The target surface covered by the binder centred on an exposed β-strand, flanked by a helix on one side and by proline- and leucine-rich loops on the other. It belongs to SecB, from Nitrosomonadales, a bacterial chaperone that keeps proteins unfolded for export. The binder was a 68-residue minibinder.

Target sequence: MAADKPSVAVSKRSPLKVALISTRLKKIAIDALIAPKEVGGGNLILNYTITLEPNETPGTMGMSLQISGDGEDKDDPGTIPFKIDAVISGLFSITRKPTKIEAKNLSTDMANYVLPILTDTIETTLTKCGYPNIQLLKSLPAEA

Starting binder sequence: MEKLKEEFEKKMEEKRKEFKEKLKKMSDEEKKKLSEELYEDHEVVFEENGKIIILLKFLRLYYFNFFN

The predicted pose of the binder on its target:
């Protein structure tokens, strides 16, 4: 009876957990090309690129998040008032080596640890360039 | 490995350009409907020396207006 209660499957499952150790802002590039009063408004298409980068230190996992794209005038898409290219890297502790499927599923969760830092930096820099009121995603959903 | 990453990045740049061209053909109402969604464009998983490298790319459309 005691052997049945612990549920061998439960006691043999090693939970996969990650925790952020450190971050590094690697690139914050914003080109302020056209004065905001001359544009007023438009569209911004952002690319979010998540890369999991294994490293040599056991028990750790690296990753990077890149956000890049151009603003476009709503009425003249060839007009680009500003450009964004920003990168943050993160180093995480990890309780065991993930499978390929587990690593894929973890990538969004890991990105969400660093996304607020990068997003806040981008929004702050845009505001200082004269482009206020651009509010970016603070988290990526688990399902894309 | 580096060759595969370069090929992946070139393909993603091509897809980004295609997405922008599609947006030029869309009405404002169609774009607004799109901006409510996060688009997972591509993912690649490969392994080298027992290590897993994952590349995921998402696109998101935002509207902005500088005049409050």
């Amino acid at each position: 009876m005691a052997a049945d209660k612990p549920s061998v499957a439960v006691s043999k499952r090693s939970p996969l957990k990650v925790a952020l150790i450190s971050t590094r802002l690697k690139k914050i590039a914003i080109d302020a090309l056209i004065a905001p009063k001359e544009v007023g408004g438009g569209n911004l298409i952002l690319n979010y690129t998540i890369t999991l980068e294994p490293n040599e230190t056991p028990g750790t996992m690296g990753m990077s998040l890149q956000i890049s794209g151009d603003g476009e005038d709503k009425d003249d898409p060839g007009t680009i008032p500003f450009k964004i290219d920003a990168v943050i890297s993160g180093l995480f502790s990890i309780t065991r080596k993930p499978t390929k499927i587990e690593a894929k599923n973890l990538s969004t969760d890991m990105a969400n640890y660093v996304l607020p830092i990068l997003t806040d930096t981008i929004e702050t820099t845009l505001t200082k360039c004269g482009y206020p009121n651009i509010q970016l995603l603070k988290s990526l959903p688990a399902e894309a | 490995m580096e060759k595969l990453k370069e090929e992946f990045e070139k393909k993603m740049e091509e897809k980004r350009k295609e997405f922008k061209e599609k947006l030029k053909k869309m009405s404002d109402e169609e774009k607004k409907k799109l901006s409510e969604e996060l688009y997972e464009d591509h993912e690649v998983v490969f392994e080298e020396n027992g290590k897993i490298i994952i590349l995921l790319k998402f696109l998101r459309l935002y509207y902005f207006n500088f005049f409050n």

The starting binder laid its second strand antiparallel to target residues 40–52, pairing backbone to backbone. Its Ile54 rested against the target helix at Ala103 and Lys104, Tyr62 reached the loop at Leu136 and Leu137, and its first helix touched Ile45 through Phe19 and Leu23. All structures here are predicted, and each verdict on binding is also computed, from how a structure prediction model rated the interface; nothing was measured. Each mutant was compared with the best design so far, the reference.

## Mutant 1: I52L

Ile52, on the binder's second strand, packed on the target's Lys100. The change to leucine left predicted binding about where it was, and the starting design remained the reference. Leu52 packed on the same lysine, probably because the two side chains are equally large and equally nonpolar.

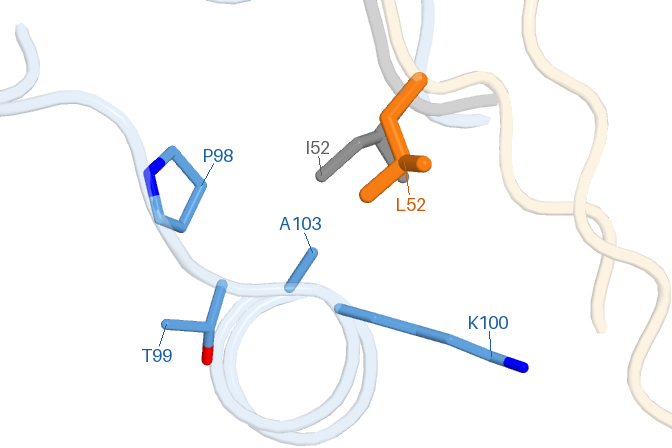
Close-up of I52L beside target residues Pro98, Thr99, Lys100 and Ala103, with the old side chain in gray, the new one in orange and the target in blue. Here and below, any dashes link polar atoms that lie close in one sampled model; the text goes by what most predictions agree on, which may be fewer bonds.

## Mutant 2: L23I, I54V, R60M and F67Y

In the binder, Leu23 packed on the target's Ile45, Ile54 on Leu52, Ala103 and Lys104, Arg60 on Leu137, and Phe67 on Lys37 and Gly40. Together the four changes were predicted to improve binding, and this mutant became the reference. Ile23 kept its contact, Val54 let go of Lys104, Met60 added Tyr48 and Pro141, and Tyr67 added Pro36. An uncharged methionine may suit this largely nonpolar patch better than arginine, but the gain cannot be assigned to any one change.

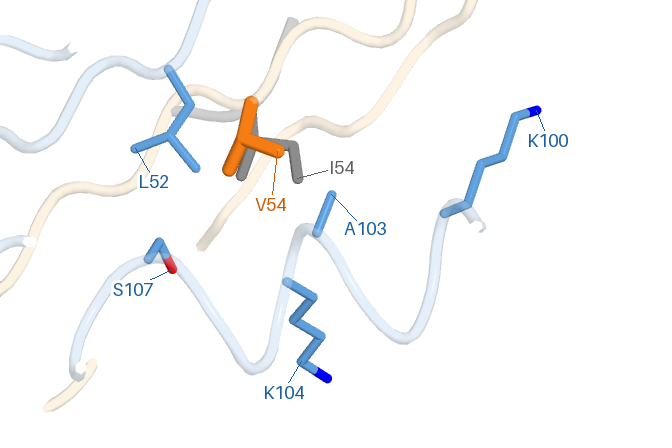
Close-up of I54V with target residues Leu52, Ala103 and Lys104 nearby.

## Mutant 3: V45I

Val45, on the binder's first strand, packed on the target's Lys100. Lengthening it to isoleucine had no appreciable predicted effect, and the reference stood. Ile45 also reached Lys104, but one more nonpolar contact with a lysine seems to have counted for little.

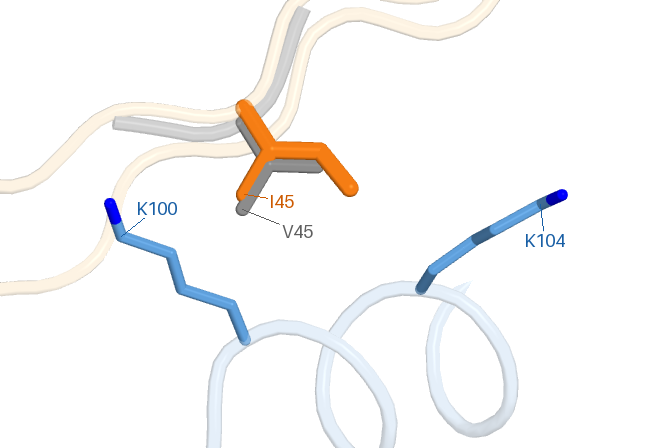
Close-up of V45I against target residues Lys100 and Lys104.

## Mutant 4: E36W, E43Q, F58W and Y63S

The binder's Glu36 packed on the target's Leu137, Glu43 formed a salt bridge with Lys104, Phe58 packed on Tyr48 and Leu140, and Tyr63 only grazed Gly42, Asn43 and Lys74. The modelled interaction got weaker with all four changed, so the reference was kept. Trp36 and Trp58 gained contacts, with Pro141 and Ile50 respectively, while Ser63 lost Lys74. Gln43 still touched Lys104 but, being uncharged, could not keep the salt bridge, which may have contributed to the loss.

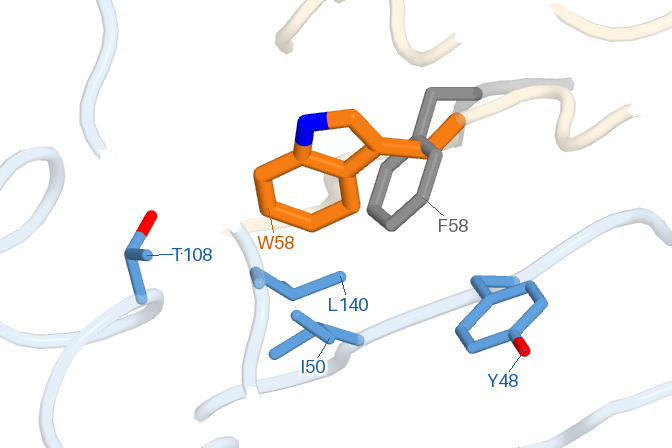
Close-up of F58W among target residues Tyr48, Ile50, Thr108 and Leu140.

## Mutant 5: F19L, L55N and F58S

Phe19, on the binder's first helix, packed on the target's Ile45; Leu55 lightly touched Ile50 and Thr51; Phe58 packed on Tyr48 and Leu140. This combination was expected to reduce affinity, and the reference did not change. None of the three new side chains could be placed with confidence, so the contacts do not explain the result. All three changes did remove nonpolar bulk or an aromatic ring.

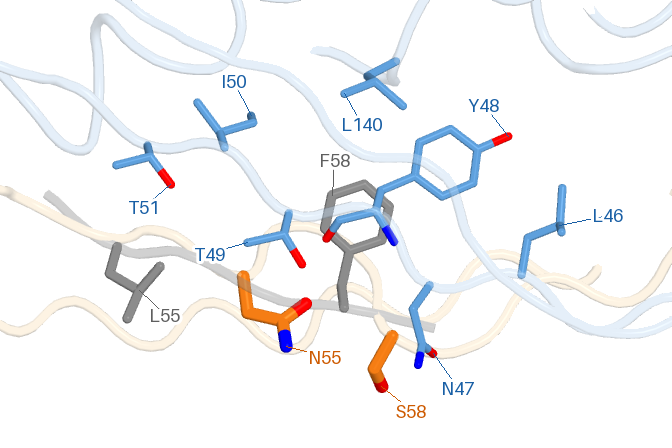
Close-up of L55N and F58S near target residues Tyr48, Ile50, Thr51 and Leu140.

## Mutant 6: K31I, I52D, K57M and Y62F

The binder's Lys31 made only slight contact with the target's Asn43 and Lys74, Ile52 packed on Thr99 and Lys100, and Lys57 on Thr49. Tyr62 hydrogen-bonded to Tyr48 and to the backbone of Leu137. The predicted effect of the set was close to nil, and the reference was retained. Ile31 packed on Asn43, Met57 stayed on Thr49, and Asp52 had only loose contacts, including Lys97. Phe62 kept its nonpolar neighbours but, without a hydroxyl, lost both side-chain hydrogen bonds; gains elsewhere may have offset this.

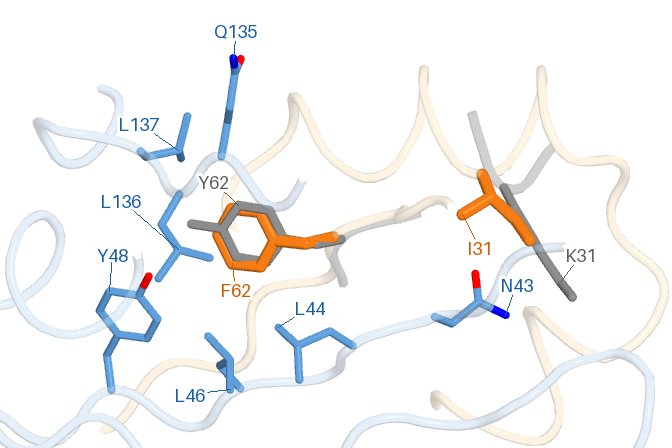
Close-up of K31I and Y62F with target residues Asn43, Leu46, Tyr48, Leu136 and Leu137.

## Mutant 7: K57N

Lys57, in the middle of the binder's second strand, packed on the target's Thr49. This single change was predicted to improve binding by a large margin, and the mutant became the new reference. Asn57 hydrogen-bonded to Asn47 and Thr49, and the binder's Arg16 now hydrogen-bonded to the backbone of Ile45. The likely reason is that a short, uncharged amide matches these polar target side chains better than a long, charged lysine.

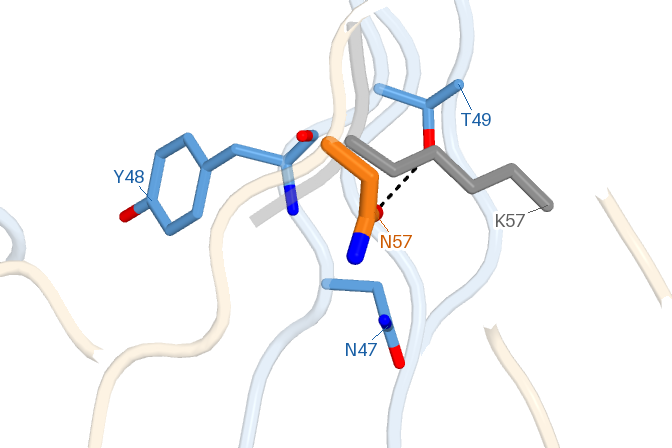
Close-up of K57N at target residues Asn47, Tyr48 and Thr49.

## Mutant 8: D28Y, N57T and F66G

On the binder, Asp28 formed a salt bridge with the target's Lys74, Asn57 held Asn47 and Thr49, and Phe66 packed on Val39 and Gly41. With all three replaced, binding was predicted to be severely impaired, and the reference stayed in place. Tyr28 found no lasting partner, Thr57 bonded to Thr49 and the backbone of Tyr48 but lost Asn47, and Gly66 made only faint contact. Losing a charge pair and an aromatic ring together plausibly hurt, though their shares are unknown.

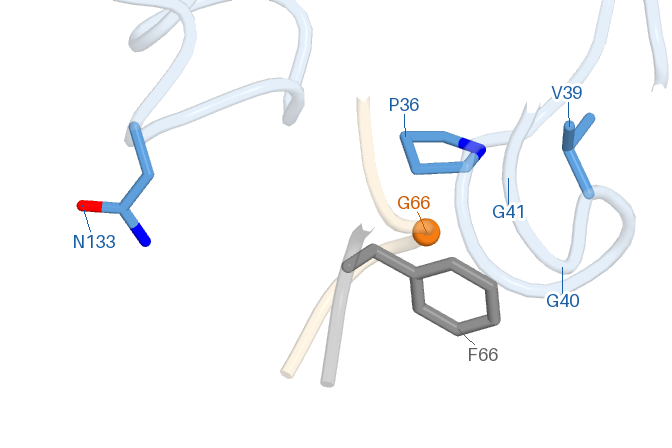
Close-up of F66G near target residues Pro36, Val39, Gly40, Gly41 and Asn133.

## Mutant 9: N65F

Asn65, near the end of the binder's second strand, lightly touched the target's Gly41 and Asn133. The predicted effect of phenylalanine here was negative, and the reference was unchanged. Phe65 brushed Gly40 and Gly41 but no longer met Asn133. Neighbouring side chains gained contacts as well as losing them, so the contacts give no clear explanation.

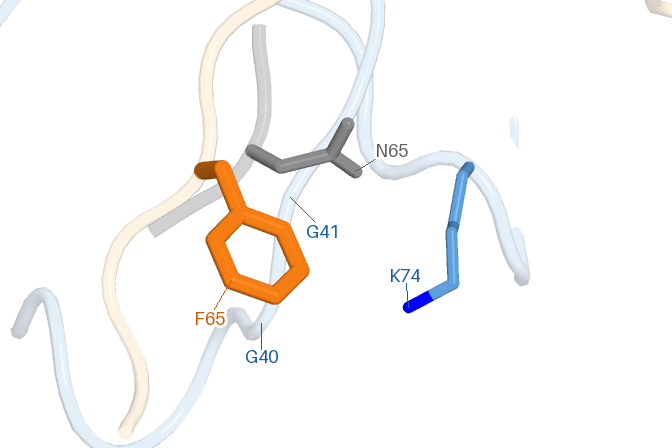
Close-up of N65F over target residues Gly40, Gly41 and Lys74.

## Mutant 10: F8H, R16K and E36D

The binder's Phe8 packed on the target's Thr49, and Glu36 on Leu137. Arg16 packed on Ile45 and hydrogen-bonded to its backbone and to Asn47. The modelled interaction became far weaker, and the reference held. None of the three new side chains kept a steady contact with the target. Lysine has fewer hydrogen-bonding groups than arginine, which may be part of the reason, but the three losses cannot be separated.

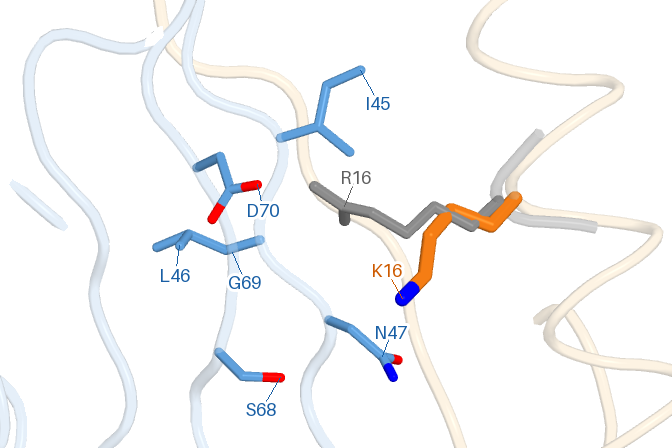
Close-up of R16K around target residues Ile45, Asn47, Ser68 and Asp70.

## Mutant 11: V45I, L55N, Y63F and F64H

In the reference binder, Val45 packed on the target's Lys100 and Lys104, Leu55 on Thr51, and Phe64 on Leu44 and Ile134, while Tyr63 had only weak contacts. The four changes left predicted binding essentially level, so the reference was not replaced. Ile45 kept both lysines, Asn55 hydrogen-bonded to Thr51, Phe63 packed on Gly42, and His64 exchanged Leu44 for Gln135. Elsewhere one salt bridge formed and another was lost, so gains and losses may have cancelled.

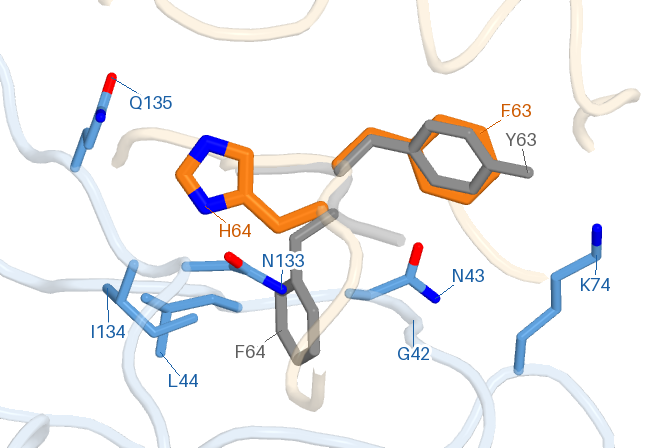
Close-up of Y63F and F64H by target residues Gly42, Leu44, Ile134 and Gln135.

## Mutant 12: M12K, E36K and Y67F

The binder's Met12 skimmed the target's Asn47 and Thr49, Glu36 packed on Leu137, and Tyr67 had no lasting contact. These changes together were expected to enhance affinity, and the mutant took over as the reference. Lys12 hydrogen-bonded to Thr49, Lys36 stayed on Leu137, and Phe67 packed on Pro36, Lys37, Gly130 and Pro132. A fully nonpolar ring may suit the prolines, though the credit is shared among three changes.

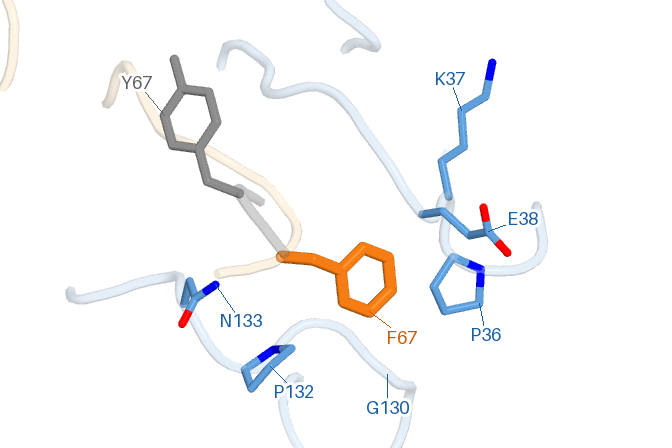
Close-up of Y67F with target residues Pro36, Lys37, Gly130 and Pro132, the old binder laid onto the new pose.

## Mutant 13: Y39K, V45I and N65F

The binder's Tyr39 had no steady contact with the target, Val45 packed on Lys100 and Lys104, and Asn65 touched Gly40, Gly41 and Asn133 lightly. Predicted binding barely moved, and the reference remained. Lys39 was equally idle, Ile45 kept both lysines, and Phe65 again lost Asn133. N65F had looked harmful alone in an earlier reference; the contacts do not show why it was tolerated here.

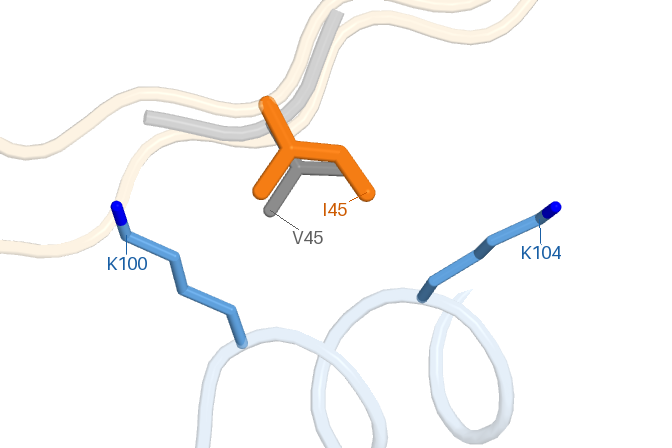
Close-up of V45I packed against target residues Lys100 and Lys104.

## Mutant 14: R16K, F46L and L61D

The binder's Arg16 held the target's Ile45 and Asn47 as before, Phe46 lightly touched Lys100, and Leu61 packed on Asn43. The combination was predicted to impair binding badly, and the reference was kept. Lys16 hovered near the same residues without a firm contact, Leu46 behaved like Phe46, and Asp61 gained a hydrogen bond to Asn43. The loss of arginine's hydrogen bonds is a plausible cause, again not isolated.

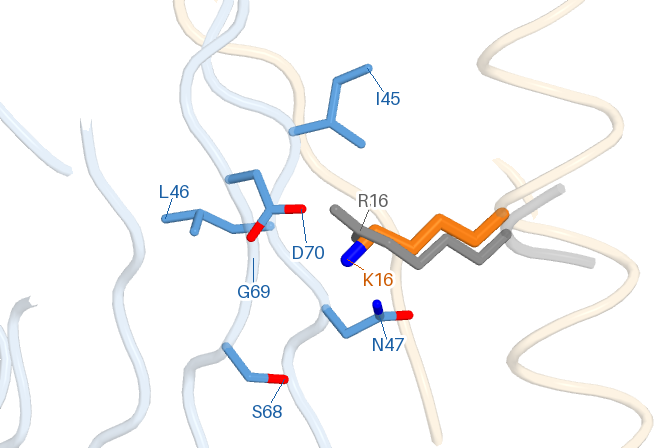
Close-up of R16K facing target residues Ile45, Asn47, Gly69 and Asp70.

## Mutant 15: Y62F

The binder's Tyr62 packed on the target's Leu46, Tyr48, Leu136 and Leu137, and hydrogen-bonded to Tyr48 and the backbone of Leu137. Changed alone, it was predicted to impair binding, and the reference was unaltered. Phe62 kept the strand pairing with Leu44 but packed only on Ile134. The missing hydroxyl, and with it both hydrogen bonds, probably explains the loss, although the same change had cost little within a group in an earlier reference.

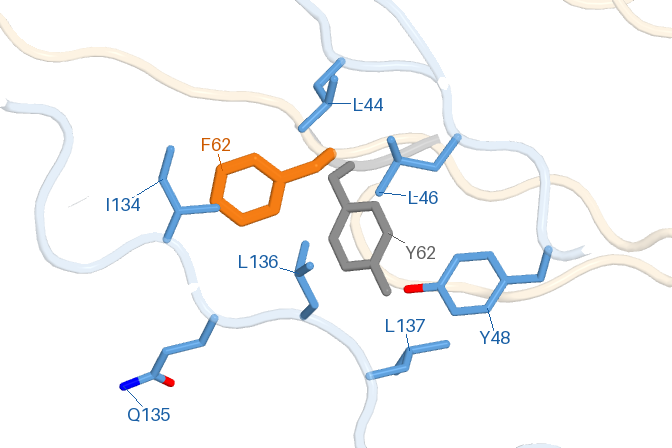
Close-up of Y62F among target residues Leu44, Tyr48, Ile134, Leu136 and Leu137.

## Mutant 16: K51E, V54L, M60R and Y62I

The binder's Lys51 packed on the target's Pro54, Val54 on Leu52, Ala103 and Lys104, and Met60 on Tyr48 and Leu137; Tyr62 made the contacts just described. The predicted effect was negative, and the reference was not displaced. Glu51 gained a salt bridge with Lys97 and Leu54 reached Ser107, but Arg60 lost Tyr48. Ile62 packed on several nonpolar residues yet could not replace tyrosine's hydrogen bonds, which may have outweighed the gains.

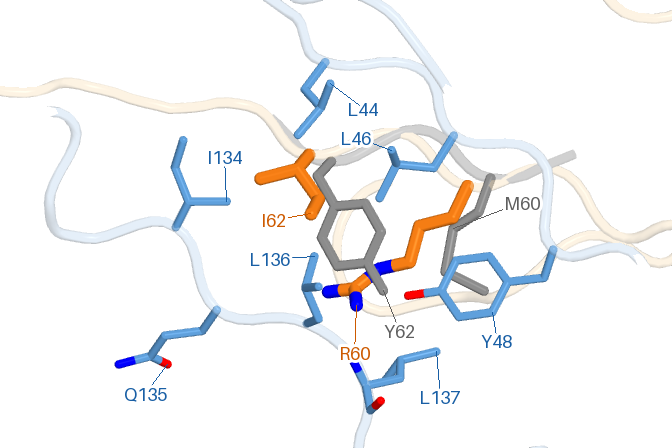
Close-up of M60R and Y62I near target residues Leu46, Tyr48, Leu136 and Leu137.

## The final design and what the target favors

The best design overall was mutant 12, predicted to bind far better than the starting design. It carried L23I, I54V, R60M, K57N, M12K and E36K; position 67 had returned to phenylalanine.

Final binder sequence: MEKLKEEFEKKKEEKRKEFKEKIKKMSDEEKKKLSKELYEDHEVVFEENGKIIVLLNFLMLYYFNFFN

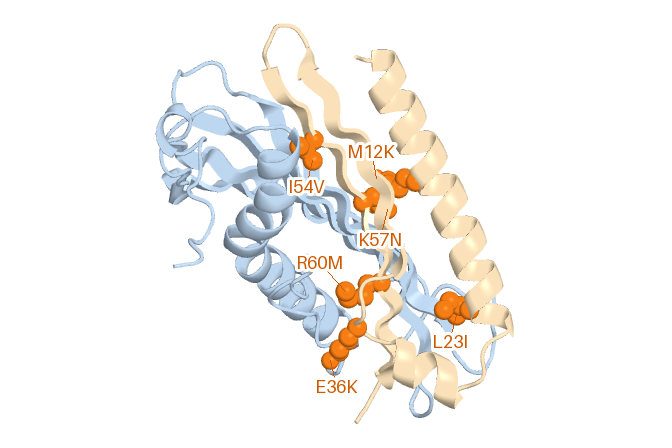
The whole final complex, target in pale blue and binder in pale orange, with the side chains that differ from the start as orange spheres.

For this target, the predictions favored a binder strand paired along residues 40–52, with side chains matched to what lay beside each position. The clearest lesson was at binder position 57, where asparagine facing the target's Asn47 and Thr49 far surpassed lysine. Position 62 favored tyrosine, which combined nonpolar packing with hydrogen bonds to Tyr48 and the Leu137 backbone; phenylalanine was worse when tested alone.

Other lessons are less certain because changes came together. Arginine at 16 appeared valuable, since both sets that replaced it with lysine fared far worse. Methionine at 60, valine at 54 and an aromatic residue at 67 all belonged to improved sets. At 36, lysine was part of an improved set, whereas tryptophan and aspartate were in losing ones. It seems prudent to keep Asp28 and Glu43 opposite the target's Lys74 and Lys104, and Phe66 by the glycine-rich stretch, as the sets that removed them lost ground.

Position 45 accepted valine or isoleucine, and 52 accepted isoleucine or leucine, so such swaps promised little. What the predictions advised against was giving up hydrogen bonds, charge pairs or aromatic packing for side chains that left those target groups without a partner.